# Tuning a nanobody against a putative secreted protein from Actinophytocola

The nanobody covered a patch of strands and an adjoining loop on a putative secreted protein from Actinophytocola, a surface where aliphatic side chains lay among charged ones. All structures and binding effects described here were computed rather than measured, and may be mistaken.

Target sequence: MTLALPENPATGFRWRLTSPLAVVSDEYFPSGTAPGGAGERVFVLLVAAAGRHEVLAELTRPWESTVKDVRTFVVDAS

Starting nanobody: QVQLQESGGGLVQAGGSLRLSCAASGGTDSIRAMAWFRQAPGKAREFAAGIFTRLSNTDYEDSVKGRFTISRDNAKNTMYLQMNSLKPEDTAVYYCAATTKYNIPNFRPRSLYSYWGKGTQVTVSS

In silico complex, binder last:
């Protein structure tokens, strides 16, 4: 399963997951070549078990407790 | 900075019930999962139940499934363990634990948790 979230690393904010699913890949893809531009952070999650799984994504800086954005994803695997 | 305080332990007859509470304070916004561990005399501290603070997922050690229910009141920053159908082998010190780490595919490793309470004694008499 793939989650793609908009991110601008020049701001210092980075998406972090709280996930019951193992995160296989966590990679940033810029939308262009310009420094300081926004792109996407792409997570690949392993869905090994059936059922409903919730994943919380928080946009944070490692040196701050501030959460700038929060998103919740539901993965329903049958 | 995160501080955890357990309460609700005591003496109960087999078949009885207790409800444990764990109040969290100090930097609680950063807590992402909490758990109950228990330690019987002369044994290692073992996972009993775990819960995310902002997700609905839970996990239980096999010997407590169907008897124990973990829950959380986010407004109070308090986690609960409802213990029903108690057995003498449930006798232990019960510890509250918390983590600020991300990417928690497994609640069970003791090393996940950086913050611990001092424990509350549960004694189940036959």
């Amino acid at each position: 399963m793939t989650l793609a979230l908009p991110e601008n690393p020049a701001t210092g904010f980075r998406w972090r997951l709280t996930s019951p699913l193992a995160v296989v890949s966590d990679e940033y893809f810029p939308s262009g070549t310009a420094p300081g531009g926004a792109g996407e952070r792409v997570f690949v999650l392993l869905v090994a078990a059936a059922g409903r799984h919730e994943v919380l994504a928080e946009l944070t800086r490692p040196w701050e407790s501030t959460v700038k954005d929060v998103r919740t994803f539901v993965v329903d695997a049958s | 900075q995160v501080q955890l305080q357990e309460s609700g332990g005591g003496l109960v007859q087999a078949g009885g019930s207790l409800r444990l509470s764990c109040a969290a304070s100090g930097g609680t916004d950063s807590i992402r999962a909490m758990a109950w561990f228990r330690q019987a005399p002369g044994k290692a501290r073992e996972f009993a139940a775990g819960i995310f603070t902002r997700l609905s997922n839970t996990d239980y050690e096999d010997s407590v499934k169907g008897r124990f229910t973990i829950s959380r009141d986010n407004a109070k920053n308090t986690m609960y363990l409802q213990m029903n159908s108690l057995k003498p082998e449930d006798t232990a010190v019960y510890y509250c634990a918390a983590t600020t780490k991300y990417n928690i595919p497994n609640f069970r490793p003791r090393s996940l948790y950086s913050y611990w309470g001092k424990g509350t004694q549960v004694t189940v008499s036959s």

Residues are numbered sequentially along each chain, not by an antibody scheme.

## 1. Y102H and N103R

In the binder's CDR3, Y102 lay against target R16 and L17, while N103 touched target V23 and paired its backbone with L17. The double mutant underperformed the starting design in silico. It could not be placed reliably on the target, and the effects of its mutations could not be separated.

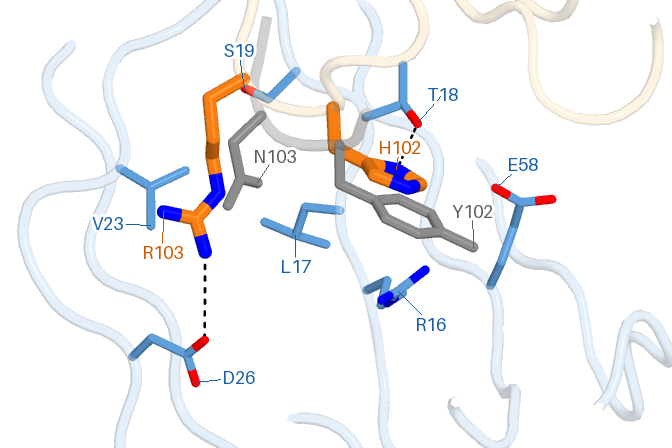
Y102H and N103R near target R16, L17, V23 and D26, with old side chains gray, new ones orange and target residues blue. Throughout, dashed lines are the polar contacts of just the one model drawn; the text counts only contacts that most of the models share.

## 2. I104V

Binder I104, also in CDR3, made a main-chain hydrogen bond with target S19. With valine there, the mutant underperformed the start in silico, and its position was uncertain. Valine offers the same backbone groups, so that bond alone did not explain the result.

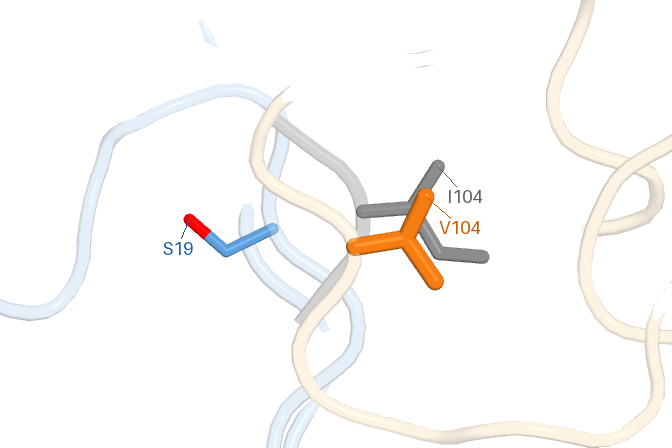
I104V beside target S19.

## 3. R54Y and P105K

R54 in the binder's CDR2 leaned on target L56 and formed a salt bridge with E58, while binder P105 rested on target A22. In silico, the pair of mutations underperformed the start. No dependable binding mode emerged; losing either the charge pair or proline's rigidity might have been responsible.

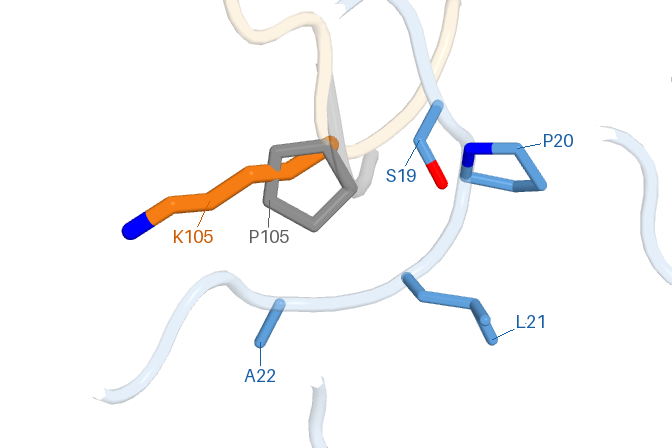
P105K beside the target loop from S19 to A22.

## 4. L55P and S56T

Binder L55 nestled among target T18, E54, V55 and L56, and its CDR2 neighbor S56 hydrogen-bonded to E54. This mutant also underperformed the start in silico, with no clear placement. Proline may have distorted the loop, though threonine's added branch could have contributed.

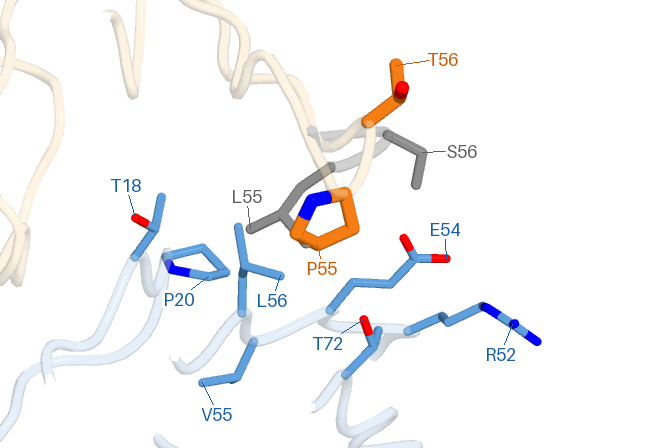
L55P and S56T near target T18, E54, V55 and L56.

## 5. N57D and N103R

Binder N57 in CDR2 touched target P20, and binder N103 met target V23 and the L17 backbone. The mutant outperformed the start in silico and became the current lead.

R103 gave up the backbone bond but stayed against V23 and formed a salt bridge with target D26. D57 remained on P20, close to the like charge of target E54. The salt bridge was a plausible benefit, but neither mutation was tested alone.

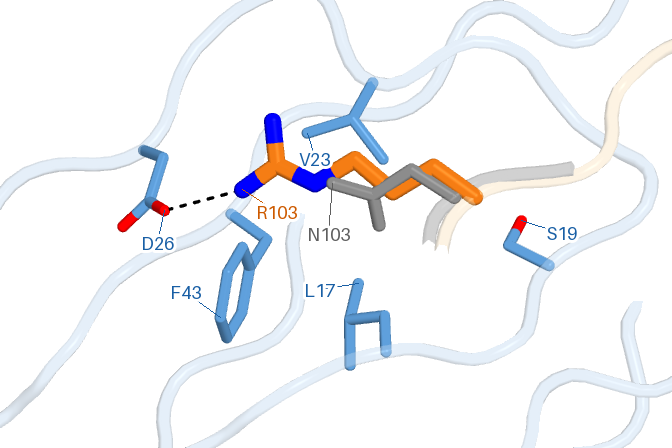
N103R with target L17, V23, D26 and F43.

## 6. R32G

In CDR1, binder R32 formed a salt bridge with target E58. The glycine mutant outperformed the current lead in silico by a wide margin and was carried forward.

G32 made no lasting contact, but the interface shifted. Binder Y102 gained a hydrogen bond to target R16 and contact with T18, while binder R54 drew near the like-charged R16. Binder L55 left target L56, and binder S56 lost its bonds to target E54. Removing a long side chain may have let CDR3 settle more favorably.

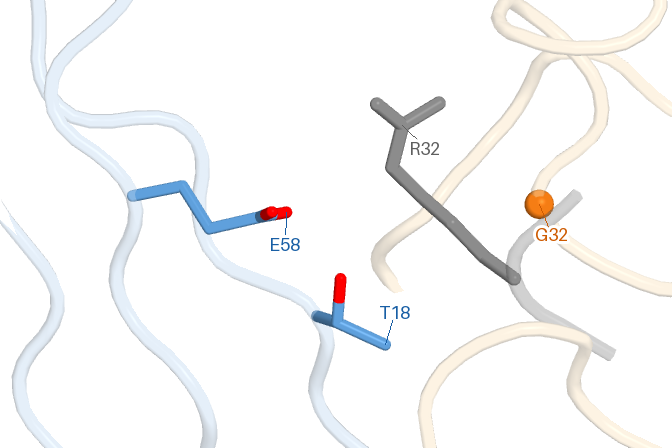
R32G near target T18 and E58.

## 7. L55V and I104L

Binder L55 now touched target T18 and E54, and binder I104 still bonded to the S19 backbone. These conservative mutations heavily underperformed the current lead in silico.

Yet L104 kept the backbone bond, V55 added target L56, and binder S56 and D57 gained hydrogen bonds to target E54 and H53, respectively. The contacts did not explain the loss.

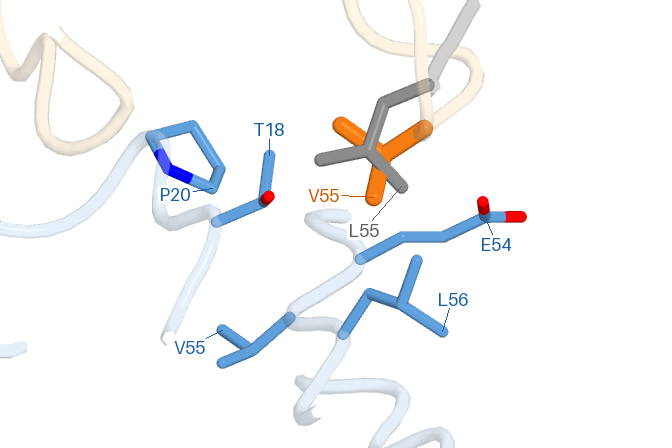
L55V among target T18, E54 and L56.

## 8. F52N and Y102W

Binder F52 in CDR2 lay across target T18, S19 and P20. Binder Y102 rested on R16 and T18, hydrogen-bonding to R16 and the S19 backbone. In silico the mutant greatly underperformed the current lead, and its pose was unresolved. A small polar residue at 52 or a bulkier ring at 102 could have spoiled the fit.

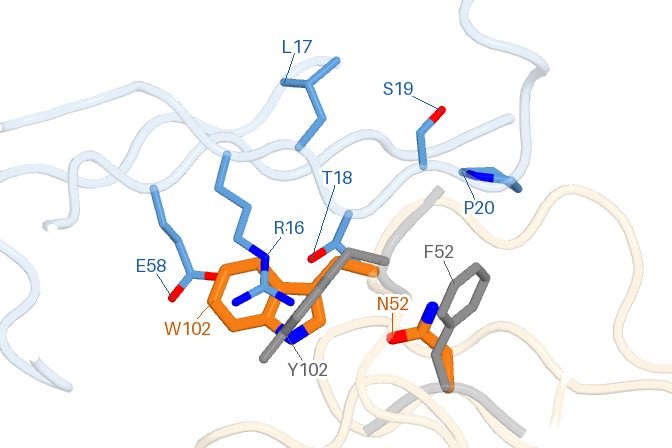
F52N and Y102W along target R16 to P20.

## 9. L55I and I104G

The mutations replaced binder L55, against target T18 and E54, and binder I104, paired with target S19. The result badly underperformed the current lead in silico. No trustworthy complex formed, perhaps because glycine loosened CDR3 or isoleucine's branching fitted poorly.

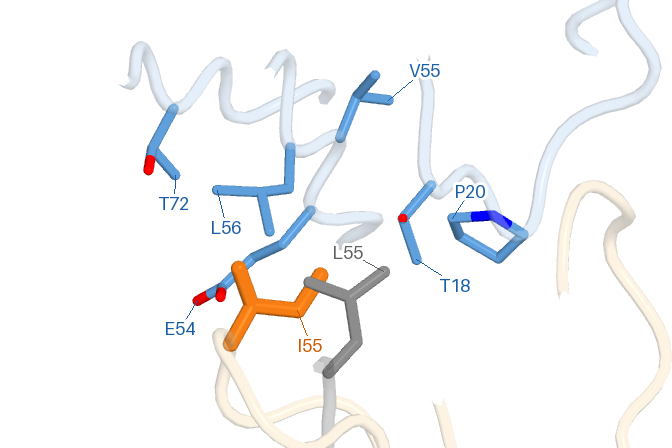
L55I near target T18, E54 and L56.

## 10. F52G and Y102W

Here binder F52, over target T18 to P20, lost its side chain, and binder Y102, against R16 and T18, became tryptophan. This combination underperformed the current lead by far in silico and lacked a reliable pose. Lost ring packing was a possible cause, but tryptophan again confounded the comparison.

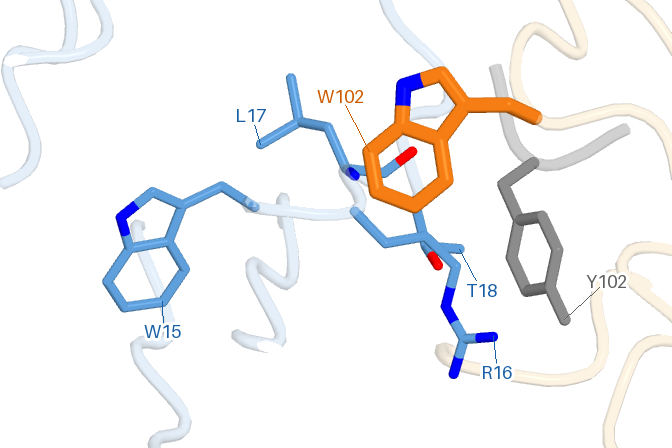
Y102W laid onto the earlier design's pose, near target W15 to T18.

## 11. F52L and Y102R

The same binder rings, covering target R16 and T18 to P20, became leucine and arginine. The mutant sharply underperformed the current lead in silico.

L52 reached only P20. R102 kept the packing and backbone bond, adding a hydrogen bond to target T18 and a salt bridge with E58, but sat near the positive R16. Reduced coverage or charge repulsion may have outweighed those gains.

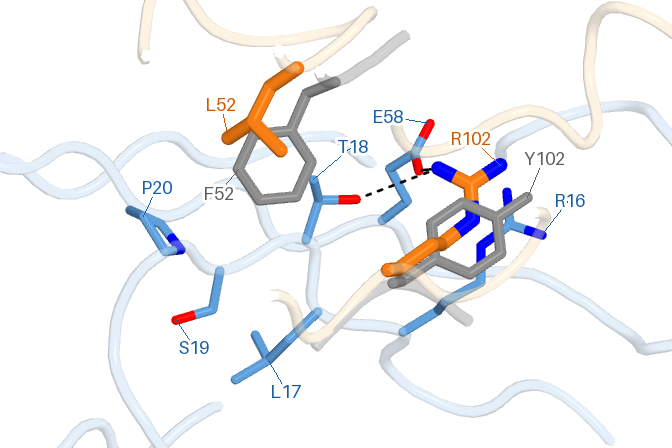
F52L and Y102R with target R16, T18, P20 and E58.

## 12. L55Y and I104Q

Binder L55 contacted target T18 and E54, while binder I104 held the S19 backbone. With tyrosine and glutamine in their places, the design strongly underperformed the current lead in silico. Its placement was doubtful, leaving bulk at 55 and polarity at 104 as untested explanations.

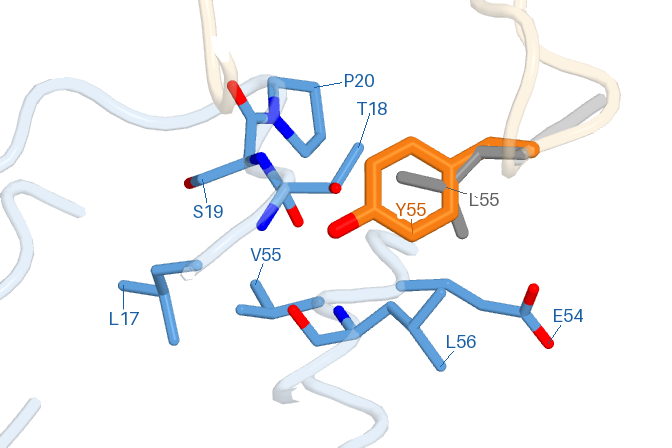
L55Y superimposed on the earlier design's pose, near target T18, E54 and L56.

## 13. Y102H

Binder Y102 lay on target R16 and T18 and hydrogen-bonded to R16. Histidine roughly matched the current lead in silico and was not adopted.

H102 preserved the packing and the backbone bond with target S19, and hydrogen-bonded to T18 instead of R16. The smaller polar ring apparently made an even trade.

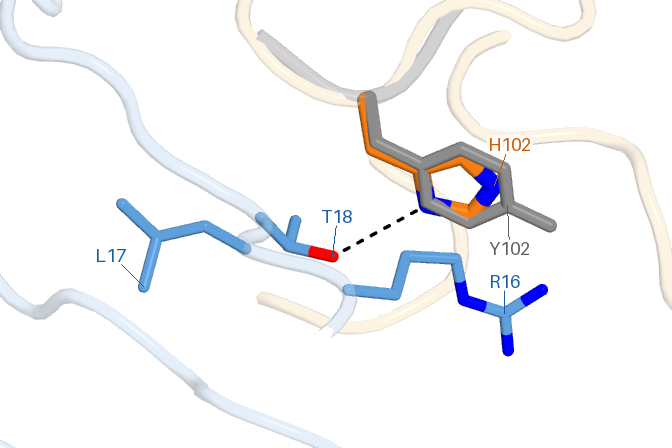
Y102H beside target R16, L17 and T18.

## 14. F52L and I104L

Leucine replaced both binder F52, which spanned target T18 to P20, and binder I104, the backbone partner of S19. In silico, the mutant underperformed the current lead severely, with no convincing pose. Both positions stayed hydrophobic, suggesting that shape mattered at one or both.

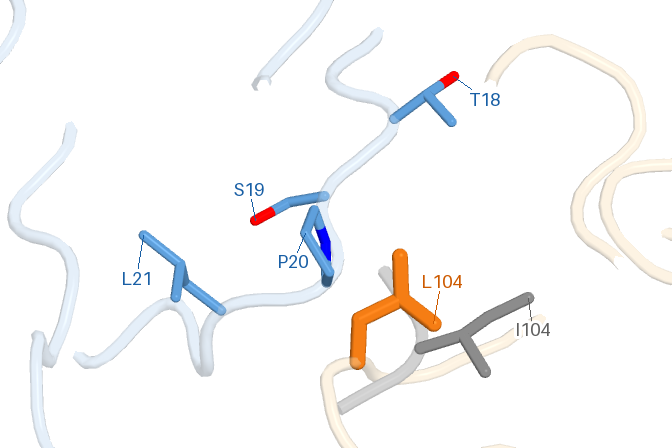
I104L laid onto the earlier design's pose, beside target T18 to L21.

## 15. F52H

This mutation changed only the binder ring over target T18, S19 and P20. It greatly underperformed the current lead in silico and could not be positioned with confidence. The isolated change suggested that this patch favored phenylalanine's larger, nonpolar face.

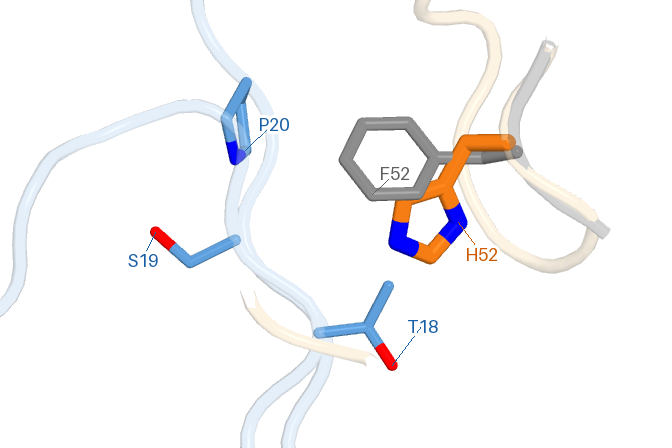
F52H superimposed on the earlier design's pose, over target T18, S19 and P20.

## 16. D57Q and I104L

Binder D57 rested against target P20, and binder I104 bonded to the S19 backbone. The mutant underperformed the current lead in silico.

Q57 left P20 to touch target E54 and hydrogen-bond to its backbone, while L104 retained the S19 bond. Leaving P20 or reshaping residue 104 may have carried the cost.

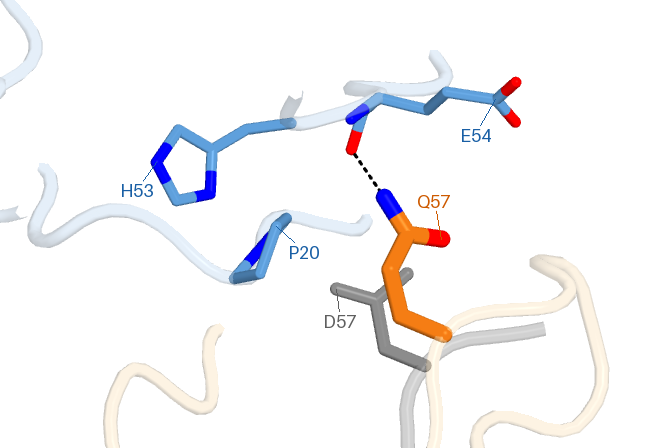
D57Q near target P20, H53 and E54.

## 17. G32Q and Y102H

Binder G32 had no stable partner, while binder Y102 engaged target R16, T18 and the S19 backbone. Together the mutations outperformed the current lead in silico, and both were kept.

Q32 only grazed T18, and H102 again hydrogen-bonded to it. Binder R54 left target L56 and gained a hydrogen bond to T18, while binder S56 gained one to target R52 and a backbone bond to E54. Since Y102H alone had changed little, glutamine probably helped, by itself or with histidine, perhaps by repositioning CDR2.

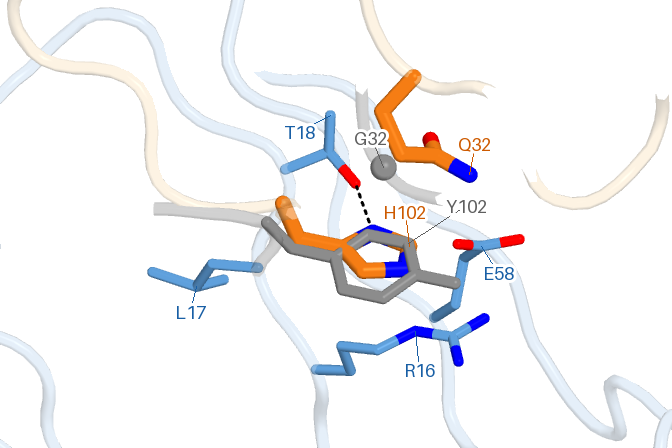
G32Q and Y102H near target R16, T18 and E58.

## What the predictions favored

The best design carried R32Q, N57D, Y102H and N103R. It far outperformed the start in silico, with a confidently modelled interface.

Final nanobody: QVQLQESGGGLVQAGGSLRLSCAASGGTDSIQAMAWFRQAPGKAREFAAGIFTRLSDTDYEDSVKGRFTISRDNAKNTMYLQMNSLKPEDTAVYYCAATTKHRIPNFRPRSLYSYWGKGTQVTVSS

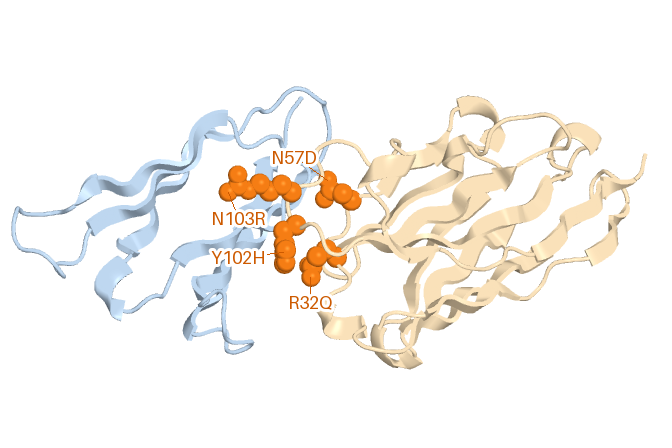
The final complex, with the target pale blue, the binder pale orange and side chains that differ from the start as orange spheres.

The predictions favored a binder that gripped target T18 to P20 with both CDR2 and CDR3. That meant phenylalanine at binder position 52, tyrosine or histidine at 102, and isoleucine at 104, with the backbones of the last two bonded to target S19. Nearby, binder R103 paired with target D26, and binder P105 covered target A22.

Elsewhere in CDR2, the favored arrangement had R54 bridging to target E58, L55 against target T18 and E54, and small polar S56 and D57 hydrogen-bonding along target R52 to E54. At binder position 32, glycine or glutamine was preferred to arginine despite the lost salt bridge.

The clearest thing to avoid was replacing F52. Every mutant altered at 55 or 104, or carrying tryptophan or arginine at 102, also lost ground, although among those changes only I104V was tested alone. Extra contacts by themselves did not ensure better predicted binding.